Minibinder design against pyridoxamine 5'-phosphate oxidase

The target is pyridoxamine 5'-phosphate oxidase from the Terrabacteria group.

Target sequence: MINININLYTSEVINMKLTEEMKELVKTELAYIATADNEGNPNVGPKRTMRVLDDTHLIFCENTDGKHHANIKANGKISVTFIQREKNFGFRFDGIAKSYTDEEHMELAKEKAGVRPKAAAVIIEIKTIYTMASGPKAGKLYVEE

Starting binder, the first reference: MLTDAEVDHIYDVLDHDLFDDDEAKSAFYLDFAEKALREYRQTGSENPEMLVYDLLNAARFVDPDDPRLLRLRRELEEAVARH

Predicted starting complex, target first:
């Protein structure tokens, strides 16, 4: 058991759960992901099959087996955004992605995305959530009230 | 109802941009969005609902003012409001 100061009881994880508002954006908005290789070279692009796996994980189908997948296999670092442009509002999820090719994970991705991955099932453990908005909350760490 | 083969094909098109012109892209996206929306209305299932969002988002990138796109977005919103 790790003791934390008086503002953090004995909890090891705080504010890492997807809210219903966040889950709605995952449903309605196109996910854009960012990854980097071990030298820090970034890559950015969309993943259309990004879905909620559970309150602390996202899942998507890796279909193209390109640079994002290579980066994920090398270091797992990932950032994912969902933005409602008409409201200038959204969320960024920073996390660790793991790639799976076994039948159990491939079928899980098919269940959640409605389509079987062509290359791999990728599961993201969410580590940090940020609000992405205009105004005073821009770029700030998400804090549930 | 959309088959697994149709869904696979839809995501192949979305991932690989298989059409040469915007009219063909919009027709493909919106035809399948309409079919997926009918399935959603009949079943209430999350997978056809998600497919409608994916297809309408792709069509919006091609022509955000397409009257068929705007109609299907409105119909999706109405269907979601019912459950």

All structures and effects on binding described here are computed predictions, not laboratory measurements.

Variant 1. In binder helix 3, tyrosine 53 changes to asparagine and aspartate 54 to glutamate. Tyr53 rests against target Lys27 and Thr28, and Asp54 forms a salt bridge with target Arg51. The result is a predicted loss, and the reference stays. The binder cannot be placed reliably, so its new contacts are unknown. Removing the aromatic surface or lengthening the acidic side chain could each be responsible.

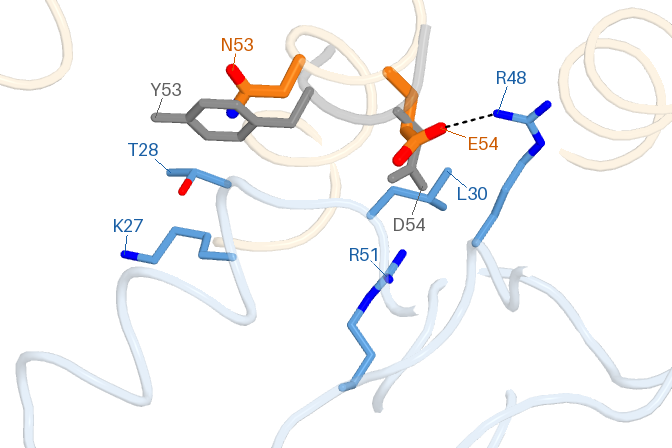
Tyrosine 53 to asparagine and aspartate 54 to glutamate, with old side chains in gray, new ones in orange, and target Lys27, Thr28, Leu30, Arg48 and Arg51 in blue. These views use one predicted model apiece and draw its polar contacts as dashes; the text follows the consensus of the predictions, so the two can differ.

Variant 2. The changes are aspartate 12 to glutamate in helix 1 and glutamate 49 to tyrosine in helix 3. Asp12 pairs with target Lys118, while Glu49 lies along target Lys27 and pairs with its charge. A large predicted loss follows. No dependable binding arrangement emerges. Tyrosine cannot replace a salt bridge, which is a plausible cause, although the longer acid at position 12 may also contribute.

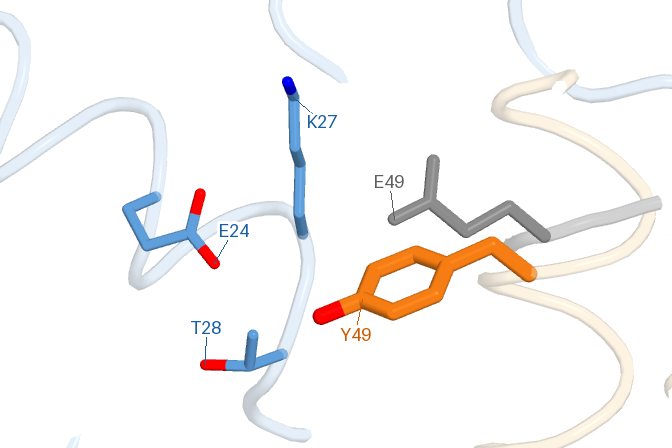
Glutamate 49 to tyrosine, with target Glu24, Lys27 and Thr28.

Variant 3. Histidine 16 changes to phenylalanine in helix 1, and arginine 74 to alanine in helix 4. Neither original residue touches the target consistently. The pair gives a predicted gain and becomes part of the reference. Phe16 now leans on target Thr64, while Ala74 has no regular partner. Packing of the ring against threonine is the likelier explanation, but neither change is tested alone.

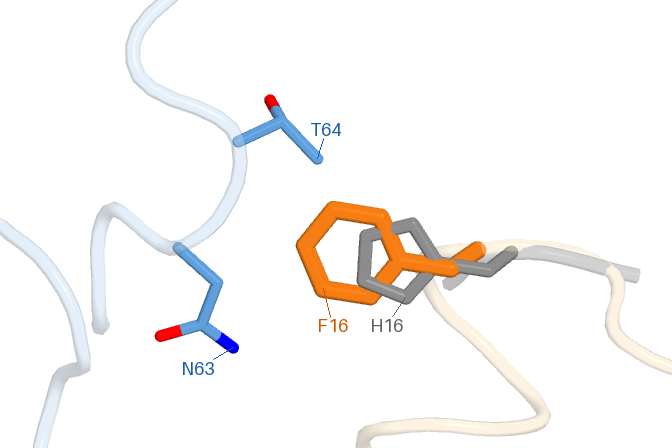
Histidine 16 to phenylalanine, with target Asn63 and Thr64.

Variant 4. The single change is glutamate 49 to aspartate, shortening the helix 3 residue that packs and forms a salt bridge with target Lys27. The predicted loss is large. Asp49 has no lasting target contact. Elsewhere, binder Arg60 replaces Asn57 in hydrogen bonding to the backbone of target Thr28, and binder Asp54 meets target Arg48. Since the charge is preserved, reach appears to matter: aspartate is probably one methylene too short.

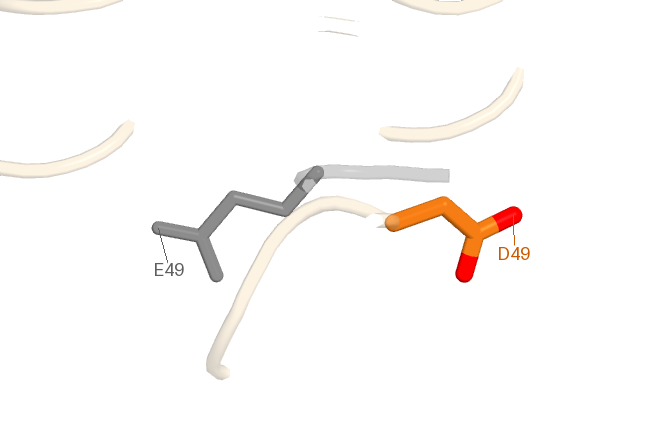
Glutamate 49 to aspartate, with the old binder superimposed on the new pose and no target residue near enough to draw.

Variant 5. Helix 3 takes two changes, tyrosine 53 to arginine and asparagine 57 to histidine. Tyr53 covers target Lys27 and Thr28, and Asn57 hydrogen bonds to the backbone of that threonine. This produces a large predicted loss. The modelled complex is too uncertain to assign contacts. Arginine may be repelled by target Lys27, and histidine may fit the backbone bond poorly.

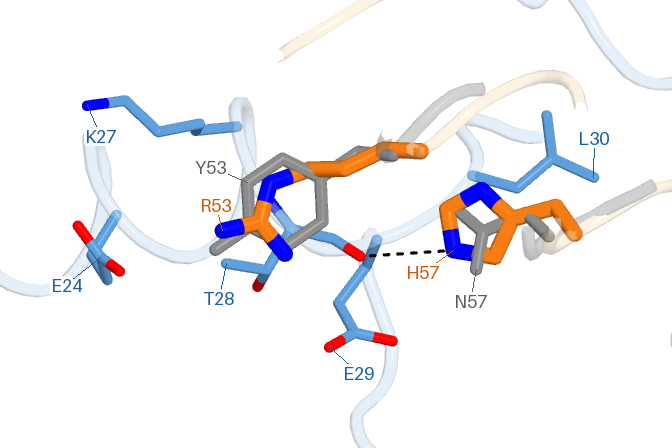
Tyrosine 53 to arginine and asparagine 57 to histidine, with target Glu24, Lys27, Thr28, Glu29 and Leu30.

Variant 6. Binder methionine 50 changes to leucine in helix 3, where it sits against target Lys27 and Arg51. The outcome is a predicted gain, and Leu50 is carried forward. Leucine touches the same two residues, so the contacts alone do not explain the improvement. Its less flexible side chain may settle more readily against the hydrocarbon portions of lysine and arginine.

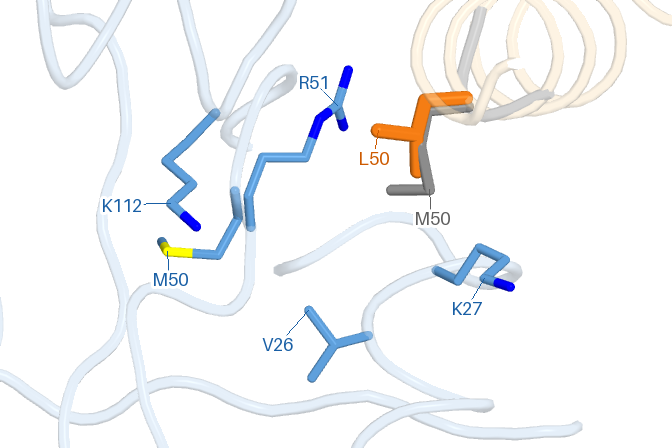
Binder methionine 50 to leucine, with the target's Val26, Lys27, Met50, Arg51 and Lys112.

Variant 7. This variant combines aspartate 12 to alanine in helix 1 with leucine 76 to phenylalanine in helix 4. Asp12 makes the salt bridge to target Lys118, whereas Leu76 has no persistent target contact. Together they bring a large predicted loss. The binder's placement is unresolved. Alanine necessarily gives up the charge pair, though a bulkier residue at position 76 could also disturb the binder's own fold.

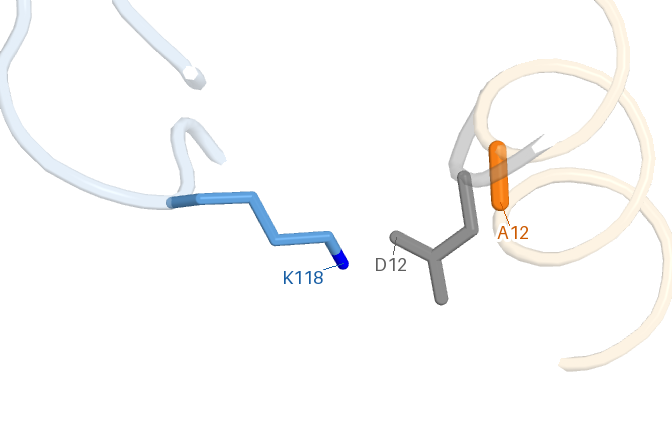
Aspartate 12 to alanine, with target Lys118.

Variant 8. In helix 1, tyrosine 11 changes to valine and phenylalanine 16 to tryptophan. Tyr11 contacts target Thr49 and Val115 and hydrogen bonds to target Arg51, and Phe16 touches target Thr64. The variant shows a large predicted loss. There is no trustworthy complex to inspect. Valine lacks both the reach and the hydroxyl of tyrosine, and tryptophan may be too bulky for its site.

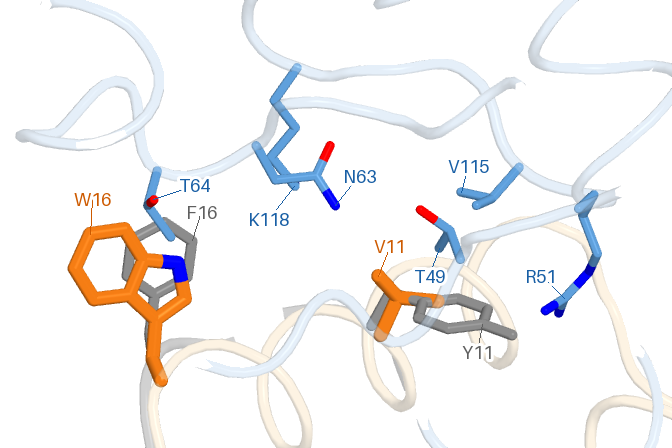
Tyrosine 11 to valine and phenylalanine 16 to tryptophan, with target Thr49, Arg51, Thr64 and Val115 among the residues drawn.

Variant 9. Asparagine 47 changes to histidine and leucine 50 to isoleucine, both in helix 3. Asn47 lies against target Gly114, and Leu50 against target Lys27 and Arg51. The combination is a predicted loss. His47 keeps the glycine contact, touches target Lys112 and hydrogen bonds to the backbone of target Glu111. Ile50 retains both partners, but binder Phe61 loses the contact it has with target Leu30 in the reference. Isoleucine branches close to the backbone and may shift how the helix sits.

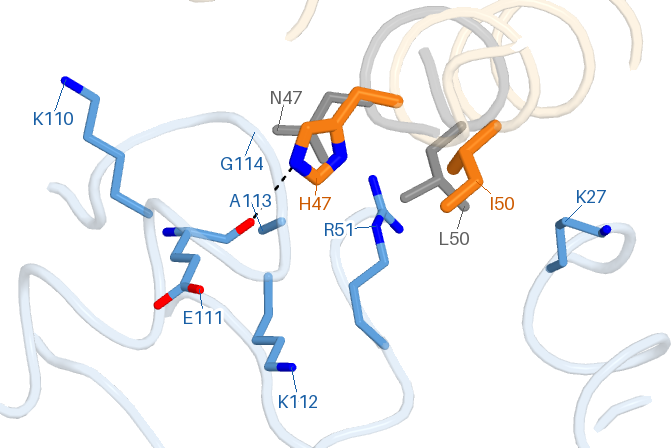
Asparagine 47 to histidine and leucine 50 to isoleucine, with target Lys27, Arg51 and Lys110 through Gly114.

Variant 10. Asparagine 47 to histidine is now paired with aspartate 4 to glutamate in helix 1. In the reference, Asn47 touches target Gly114 and Asp4 forms a salt bridge with target Lys110. A predicted gain results, and both changes enter the reference. Glu4 preserves the bridge, while His47 keeps target Gly114 and again bonds to the backbone of target Glu111. That bond may help, as may the longer acid. The comparison also suggests, without isolating it, that Ile50 is the liability in variant 9.

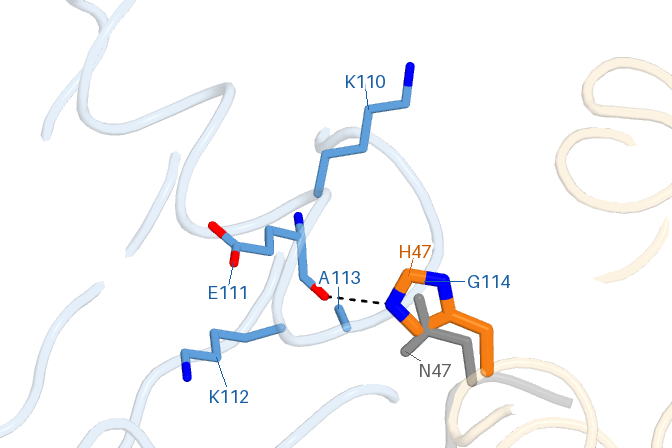
Asparagine 47 to histidine, with target Lys110, Glu111, Lys112, Ala113 and Gly114.

Variant 11. The changes are leucine 51 to histidine and phenylalanine 61 to alanine in helix 3. Leu51 has no regular target partner, and Phe61 rests on target Leu30. The outcome is a large predicted loss. Contacts cannot be read from the uncertain complex. Alanine probably forfeits the hydrophobic contact with the target's leucine, and a polar residue at position 51 may weaken packing within the binder.

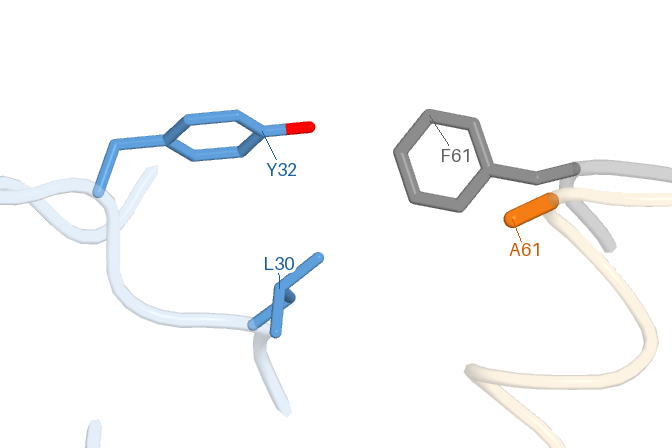
Phenylalanine 61 to alanine, with the variant superimposed on the earlier design's pose beside target Leu30 and Tyr32.

Variant 12. Arginine 41 changes to glutamine in helix 2, and aspartate 65 to asparagine in a loop. Neither engages the target consistently. Predicted binding is essentially unchanged, so the reference stays. The new residues also lack stable partners. A salt bridge present in the reference, from binder Arg60 to target Glu86, disappears, which suggests that it contributes little.

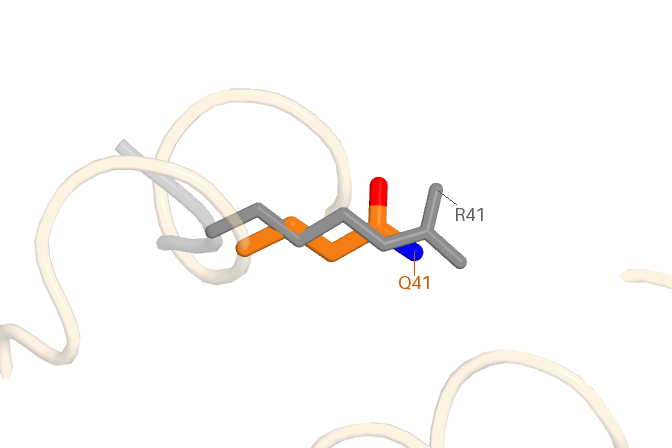
Arginine 41 to glutamine, with no target residue close enough to show.

Variant 13. Helix 1 receives tyrosine 11 to phenylalanine and phenylalanine 16 to leucine. Tyr11 packs with target Thr49 and Val115 and bonds to target Arg51, while Phe16 meets target Thor64. These changes cause a large predicted loss. Phe11 keeps the packing but not the hydrogen bond, Leu16 has no sustained contact, and binder Arg60 parts from target Glu86. Because that bridge seems dispensable in variant 12, the missing hydroxyl, the missing ring at position 16, or both are likelier causes.

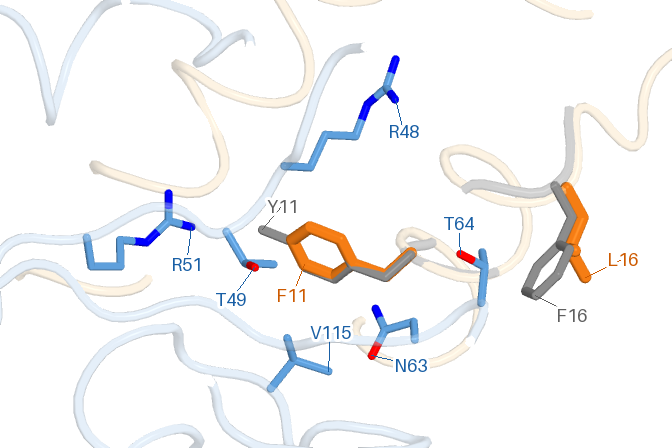
Tyrosine 11 to phenylalanine and phenylalanine 16 to leucine, with target Arg48, Thr49, Arg51, Asn63, Thr64 and Val115.

Variant 14. Arginine 82 changes to serine near the end of helix 4, where it makes no lasting target contact. The prediction is about level with the reference, and the change is not kept. Ser82 likewise finds no partner, consistent with a position outside the interface.

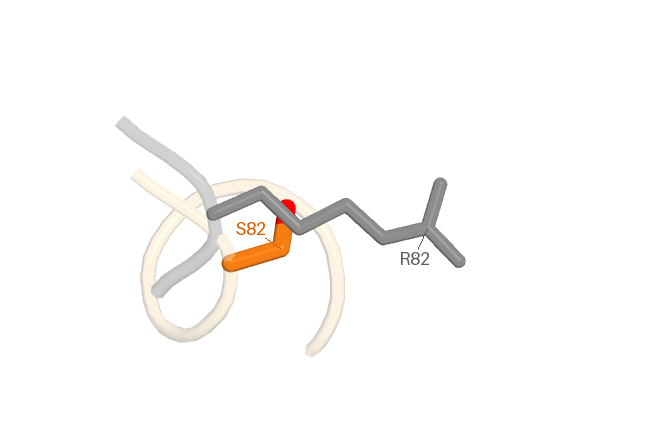
Arginine 82 to serine, with no target residue within drawing range.

Variant 15. Phenylalanine 16 changes to glutamine in helix 1, and aspartate 54 to asparagine in helix 3. Phe16 sits on target Thr64, and Asp54 pairs with target Arg51. There is a large predicted loss. Gln16 holds no contact, and Asn54 bonds to the backbone of target Arg48, as does the backbone of binder Leu14. Binder Tyr11 loses its bond to target Arg51, and binder Phe61 leaves target Leu30. The acid may normally hold the target's arginine in place for Tyr11, though its effect cannot be separated from that of the lost ring.

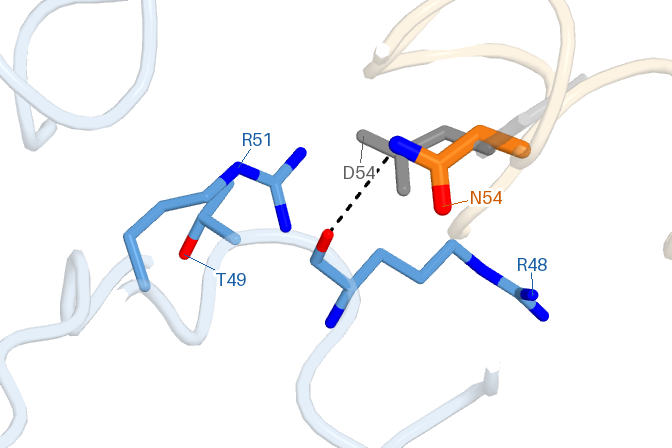
Aspartate 54 to asparagine, with target Arg48, Thr49 and Arg51.

Variant 16. The changes are tyrosine 11 to tryptophan and aspartate 15 to glutamine in helix 1. Tyr11 engages target Thr49, Val115 and Arg51, and Asp15 hydrogen bonds to target Asn63. The predicted loss is large. Trp11 keeps the packing and adds target Arg48, but lacks the bond to target Arg51. Gln15 retains its hydrogen bond and presses against target Asn63 and Thr64. Meanwhile, binder Val7 and Phe16 lose target Val115 and Thr64, respectively, so the larger side chains may be displacing useful neighbors.

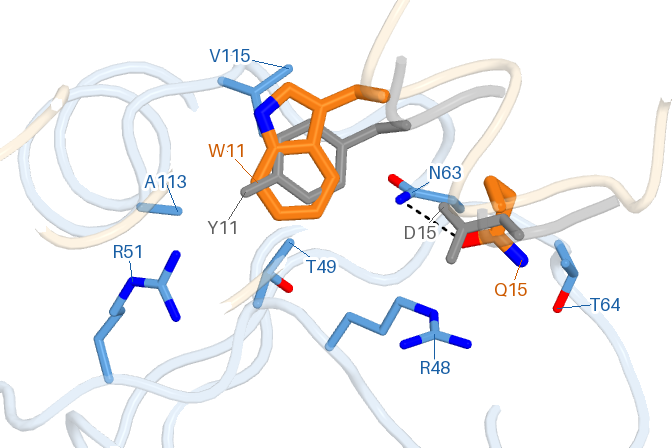
Tyrosine 11 to tryptophan and aspartate 15 to glutamine, with target residues including Arg48, Thr49, Arg51, Asn63, Thr64 and Val115.

The best design is variant 10, a large predicted gain over the start, with a confidently modelled interface. It carries Phe16 and Ala74 from variant 3, Leu50 from variant 6, and its own Glu4 and His47.

Final binder sequence: MLTEAEVDHIYDVLDFDLFDDDEAKSAFYLDFAEKALREYRQTGSEHPELLVYDLLNAARFVDPDDPRLLRLRAELEEAVARH

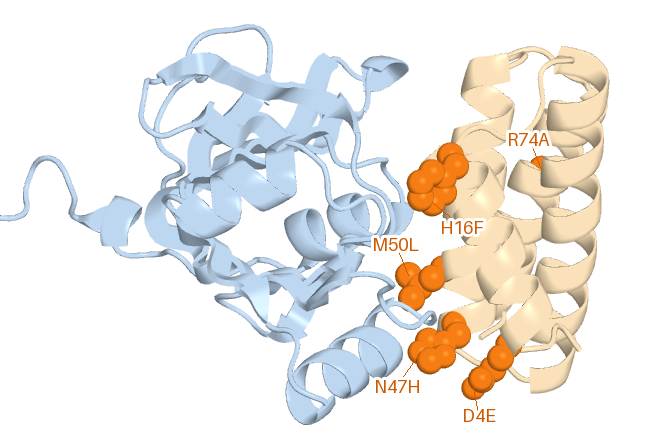
The whole final complex, with the target in pale blue, the binder in pale orange and side chains that differ from the start as orange spheres.

The predictions favor a binder whose helices 1 and 3 present acids to the target's basic residues: Glu4 to Lys110, Asp12 to Lys118, Glu49 to Lys27 and Asp54 to Arg51. Side-chain length matters along with charge, most clearly at binder position 49. Next to it, leucine is preferred to methionine at position 50.

The favored design also has aromatic residues at four binder positions. Tyr11 supplies a ring for target Thr49 and Val115 and a hydroxyl for target Arg51. Phe16 covers target Thr64, Tyr53 covers target Lys27 and Thr28, and Phe61 meets target Leu30. Binder Val7 and Leu14 add aliphatic packing, while Asp15, His47 and Asn57 provide hydrogen bonds, the latter two to the target's backbone. These preferences rest on paired changes or modelled contacts alone, so they are less certain.

The predictions argue against shortening binder Glu49 and, more tentatively, against neutralizing the acids at positions 12, 49 and 54, replacing any of the four aromatic residues, or using isoleucine at position 50. The changes tried at positions 41, 65 and 82, which lie outside the interface, make little predicted difference.